Engineer: What surface does this nanobody cover on its target, the lichenan-specific phosphotransferase enzyme IIB component from Clostridium?

The target is: MVKIILFCGAGISSSILATRMREAARKMHIELSVEAYPENGFEKYLNDADAVLLGPQIRYLHDKLKKICMEKRIPVDIISNTDYGMMKAENILNLVLRLIDNNKENHI

The starting nanobody is: EVQLVESGGGQVETGGSLRLSCQASGSLLDALFVAWFRQRPGKEREFVATIFGRAGGTTYGSSVKGRFTISRDNAKSTVYLQMNSLKPEDTAVYYCYAYSGLSASWGQGTQVTVSS

Backbone model:
């Protein structure tokens, strides 16, 4: 199963977004899982992740997280302010699907 | 807008093998993923296997893992499902599904019947 890790900062909206992404994945017939975690100590959540998404509120972690994930060959991207604020789960799932596809094409 | 046509279904004895084909009317390179689903008699449609994008990462349903293999031939715009060690419980209509990010398409299905 494809595993997506979501770091969005603290609060209920990351749990709601993860739930909406799971619902959209079911409707889109995508076999994947989404788990949301606090960004504090993010390295411990990276095991077996196929992709990592960052909420726009923690964009400042992108360079640090990308460096670590690159060593593990895990693609990382940031959810746009619009998609996050409006909880556009289908758009976010399409982003992650393209992210995974591009990462597998680029691996050495 | 991709049109999908399944073929390769039929009747086979327990322990036998079949290969299903799903041919697309366009390039499968446009699909973000292609999947096989099946509908067993009296059951809801269930996931069988997925092949992702151009790189071809795959996932399988627990009941078929190790027995079924999904693959693709981009030159022929075709996705295959190789089904080995077939059991009566595999009897179903098998559907191909393609998702492009803009649209989704189902094939019309192909019947697989596994006799005891």

Analyst: It covers a helical face of the target bearing N94, L97 and D101, the neighboring stretch from M28 to E31, and the N-terminus. All structures and outcomes here are model predictions, not experimental results. Numbering runs sequentially along each chain, without an antibody scheme.

Engineer: What does L32I+G101D do? Binder L32 in CDR1 touches target L97, and the backbone of G101 in CDR3 hydrogen-bonds to target N94.

Analyst: The modelled interface improves, and this variant becomes the reference, the design that substitutions build on and are compared with. I32 touches target L97 and R98, while binder D101 hydrogen-bonds to N94 and forms a salt bridge with R98. CDR2 also gains packing against target I100 and D101. Charge pairing plausibly helps, but neither substitution can be credited alone.

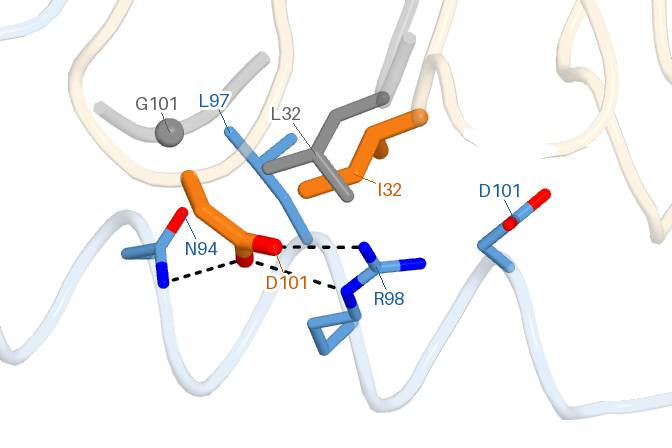
L32I+G101D, with old side chains gray, new ones orange, and target N94, L97, R98 and D101 blue. Only one of the repeated predictions is pictured each time, with dashes for its possible hydrogen bonds; the text goes by what most predictions agree on, which may be fewer bonds.

Engineer: And F52Y? This CDR2 phenylalanine rests against target V2, L97, I100 and D101.

Analyst: It is predicted to bind far worse, with no reliable placement on the target. The mostly hydrophobic patch probably cannot satisfy a buried hydroxyl.

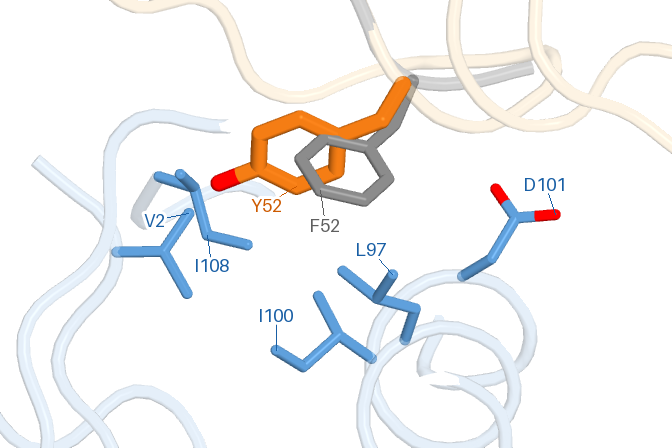
F52Y overlaid on the reference pose, near target V2, L97, I100 and D101.

Engineer: What about F33Y in CDR1, where the ring touches target I30?

Analyst: That is computed to be strongly unfavorable, and the pose becomes uncertain. A polar group may be unwelcome beside the isoleucine.

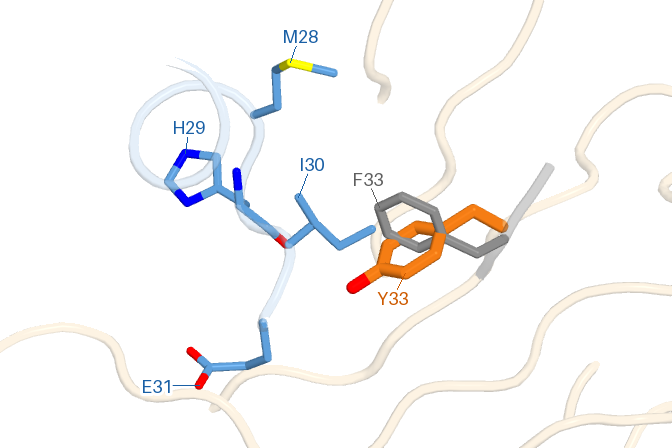
F33Y overlaid on the reference pose, beside target M28 through E31.

Engineer: Binder D101 engages target N94 and R98. How does D101A fare?

Analyst: The modelled interface deteriorates sharply, leaving no dependable pose. Alanine cannot form the salt bridge, which suggests the reference relies on the carboxylate, although the starting design docks with glycine there.

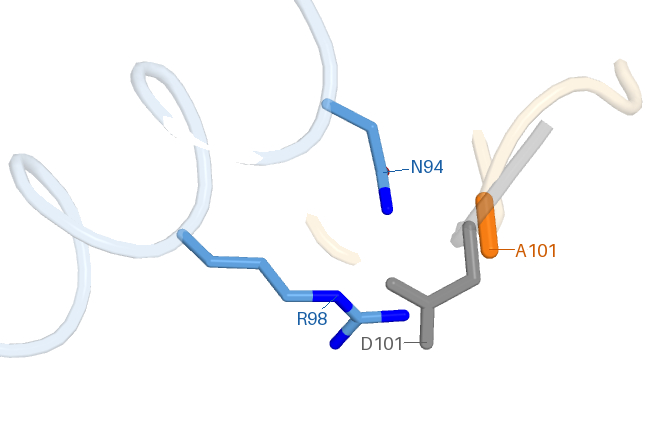
Binder D101A with target N94 and R98.

Engineer: A55 in CDR2 lies against target D101 and hydrogen-bonds to it through the backbone. What happens with A55L?

Analyst: Predicted binding is much worse, and no convincing complex emerges. Leucine may be too bulky for such a close backbone approach.

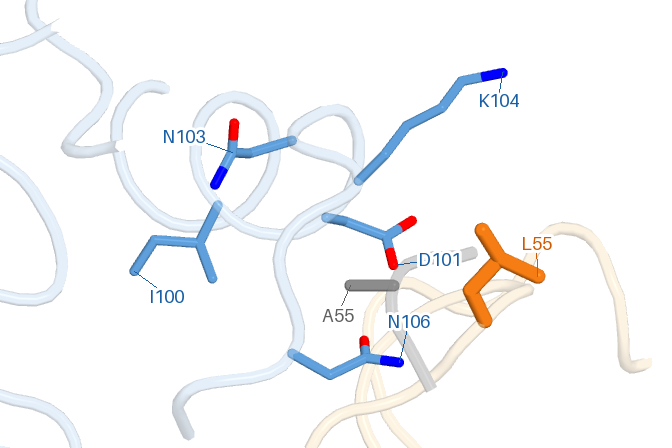
A55L overlaid on the reference pose, near target I100, D101 and K104.

Engineer: And Y97N? This CDR3 tyrosine contacts target H29 and hydrogen-bonds to the backbone of M28.

Analyst: It is computed to be highly unfavorable, with the docking unresolved. Asparagine is probably too short to replace either interaction.

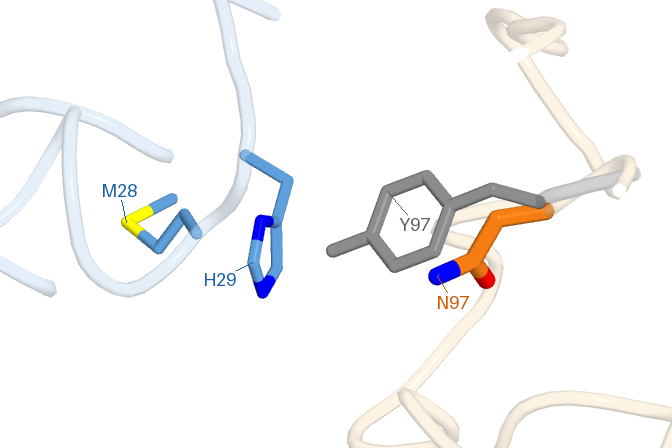
Y97N overlaid on the reference pose, with target M28 and H29.

Engineer: G56K+Y97V changes that tyrosine along with a CDR2 glycine that grazes target N106. What follows?

Analyst: The variant is predicted to bind far worse and has no settled pose. Losing the tyrosine could explain it, but the lysine may contribute.

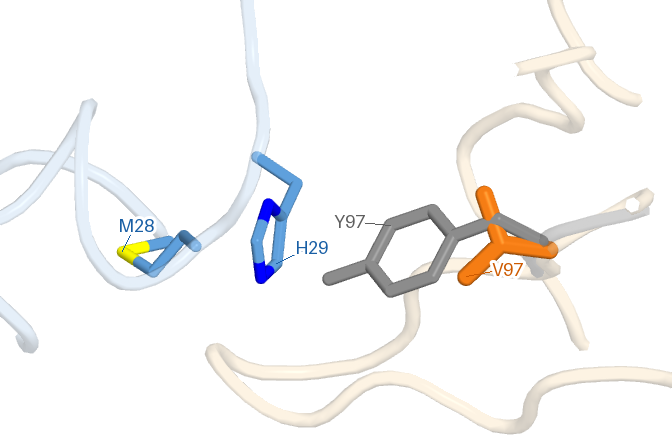
Y97V overlaid on the reference pose, with target M28 and H29.

Engineer: Binder I32 sits against target L97 and R98. What does I32E do?

Analyst: The modelled interface deteriorates severely, with no trustworthy arrangement. Despite the nearby arginine, this position seems to need hydrophobic packing more than a complementary charge.

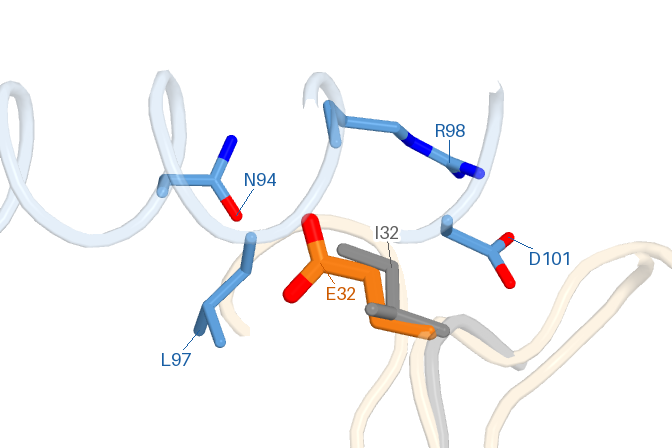
I32E overlaid on the reference pose, near target L97 and R98.

Engineer: How about I32Y+T58F, changing that isoleucine and a CDR2 threonine with no consistent target contact?

Analyst: Together they are computed to be very unfavorable, and the placement is unreliable. Tyrosine might crowd the helix, though its effect cannot be separated from that of T58F.

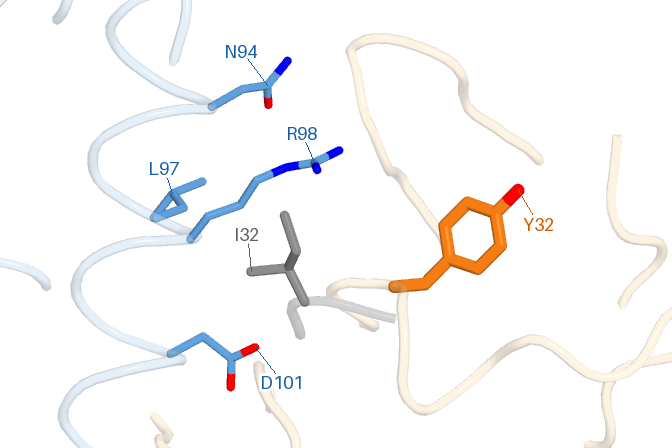
I32Y with target N94, L97, R98 and D101.

Engineer: And D30V+I32F? Binder D30, also in CDR1, only brushes target R98, while I32 lies against both L97 and R98.

Analyst: Predicted binding is again far worse, without a clear pose. A ring may fit poorly at position 32, or removing the acid near R98 may matter.

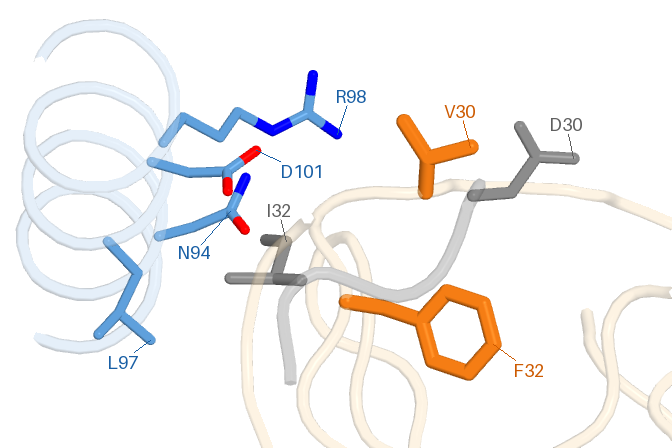
D30V+I32F with target N94, L97, R98 and D101.

Engineer: G53 in CDR2 makes a backbone hydrogen bond to target D101. What about G53T?

Analyst: It is predicted to bind far better and becomes the reference. The hydrogen bond persists, and binder Y99 gains contact with target I30. That hardly explains so large a gain; perhaps threonine steadies the loop by restricting its backbone.

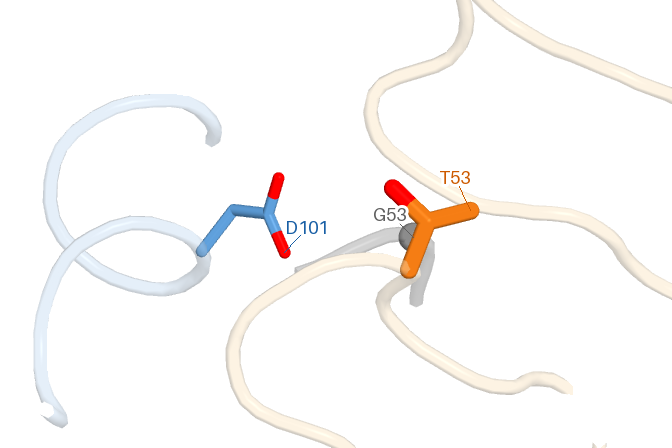
G53T with target D101.

Engineer: What does D101R+S103L do in CDR3? Binder D101 pairs with target N94 and R98, while S103 skims target M28.

Analyst: The modelled interface deteriorates greatly, and no pose is credible. Repulsion between the new arginine and R98 is a likely cause, although the leucine's role is unresolved.

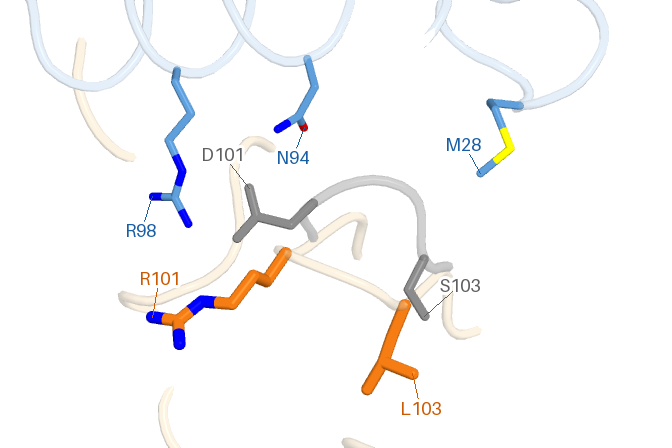
D101R+S103L overlaid on the reference pose, with target M28, N94 and R98.

Engineer: And A31W, at a CDR1 alanine that scarcely reaches target D101?

Analyst: Predicted binding is essentially unchanged, so the reference keeps alanine. Tryptophan makes equally marginal contact. Target N94 loses a hydrogen bond from binder D101 and packing from binder L102, apparently at little net cost.

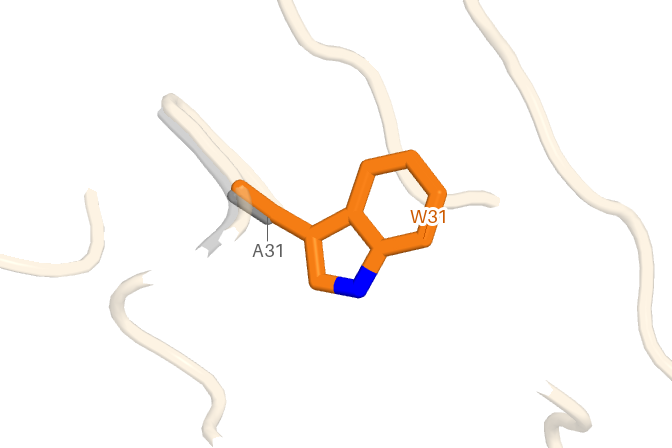
A31W, with no target residue near enough to be drawn.

Engineer: How does A55T fare, given that alanine's packing and backbone bonds with target D101?

Analyst: It is computed to be unfavorable. Threonine keeps the packing and some hydrogen bonding, but loses the backbone-to-backbone bond. As with leucine, extra bulk probably hinders the close approach.

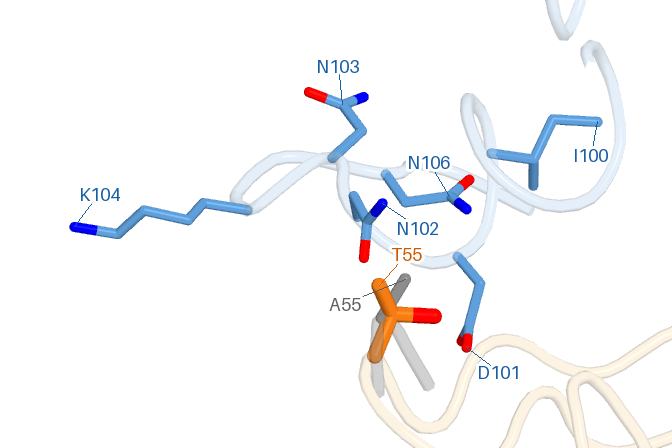
A55T with target I100 through K104 and N106.

Engineer: Y99 in CDR3 lies across target M28, I30 and L97 and hydrogen-bonds to N94. What comes of Y99D?

Analyst: The modelled interface deteriorates drastically, and the binder finds no definite position. A short, charged aspartate probably cannot cover the hydrophobic surface that the ring spans.

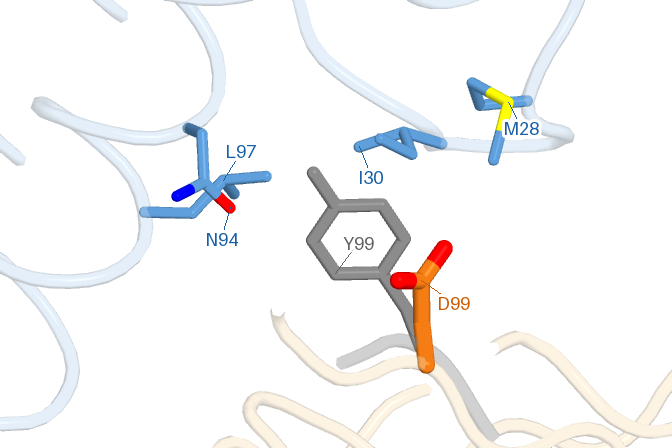
Y99D overlaid on the reference pose, with target M28, I30, N94 and L97.

Engineer: What about Y97L, replacing the tyrosine that reaches target M28 and H29?

Analyst: This variant is predicted to bind worse. Leucine still touches H29 but loses the hydrogen bond to M28. The retained packing may explain why the penalty is milder than with asparagine, although the references differ.

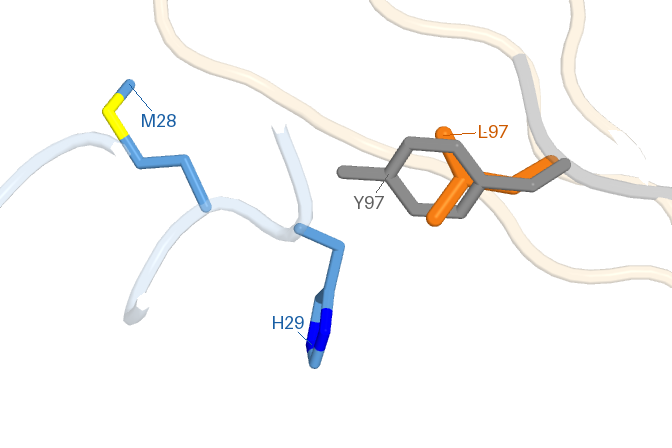
Y97L with target M28 and H29.

Engineer: And F33L? In the reference, this CDR1 phenylalanine touches target I30 and L97.

Analyst: The substitution is computed to be favorable and is carried forward. Leucine keeps the I30 contact and gives up L97, while binder D101 gains a backbone hydrogen bond to target N94. A smaller hydrophobic side chain may let CDR3 settle against the helix, whereas tyrosine adds bulk and polarity.

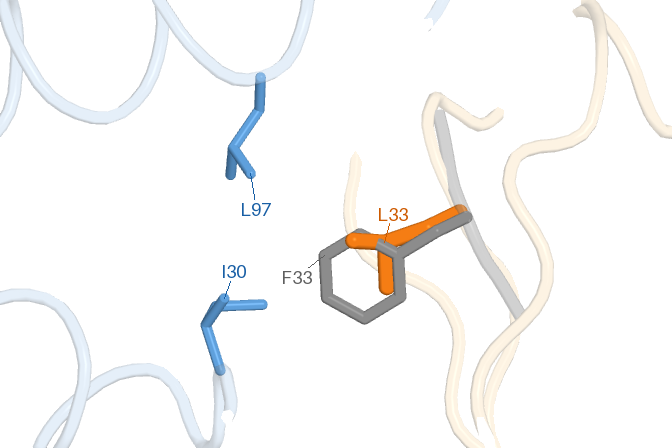
F33L with target I30 and L97.

Engineer: Which design comes out best overall?

Analyst: The one carrying L32I+F33L+G53T+G101D. It is predicted to bind far better than the starting nanobody, and its interface is modelled with confidence.

Its sequence is: EVQLVESGGGQVETGGSLRLSCQASGSLLDAILVAWFRQRPGKEREFVATIFTRAGGTTYGSSVKGRFTISRDNAKSTVYLQMNSLKPEDTAVYYCYAYSDLSASWGQGTQVTVSS

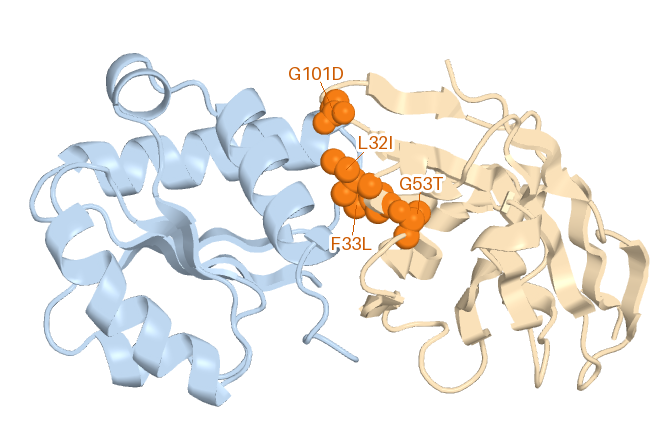
The final complex, with the target pale blue, the binder pale orange, and the side chains that differ from the start as orange spheres.

Engineer: So what does this target want from a binder?

Analyst: The predictions favor a closely fitted hydrophobic center around target I30 and L97. The binder supplies it with aliphatic side chains at 32 and 33, phenylalanine at 52 and tyrosine at 99. Beside it, a tyrosine at binder position 97 both touches target H29 and hydrogen-bonds to the M28 backbone.

Along the helix, the predictions favor aspartate at binder position 101, facing target N94 and R98. They also favor a CDR2 whose backbone hydrogen-bonds to target D101, with threonine at 53 and a small alanine at 55.

On the binder, they argue against an added hydroxyl at 33 or 52, an acid at 32 or 99, extra bulk at 55, and giving up Y97 or D101. Rings at 32 and arginine at 101 also look unfavorable, though that evidence comes only from paired substitutions.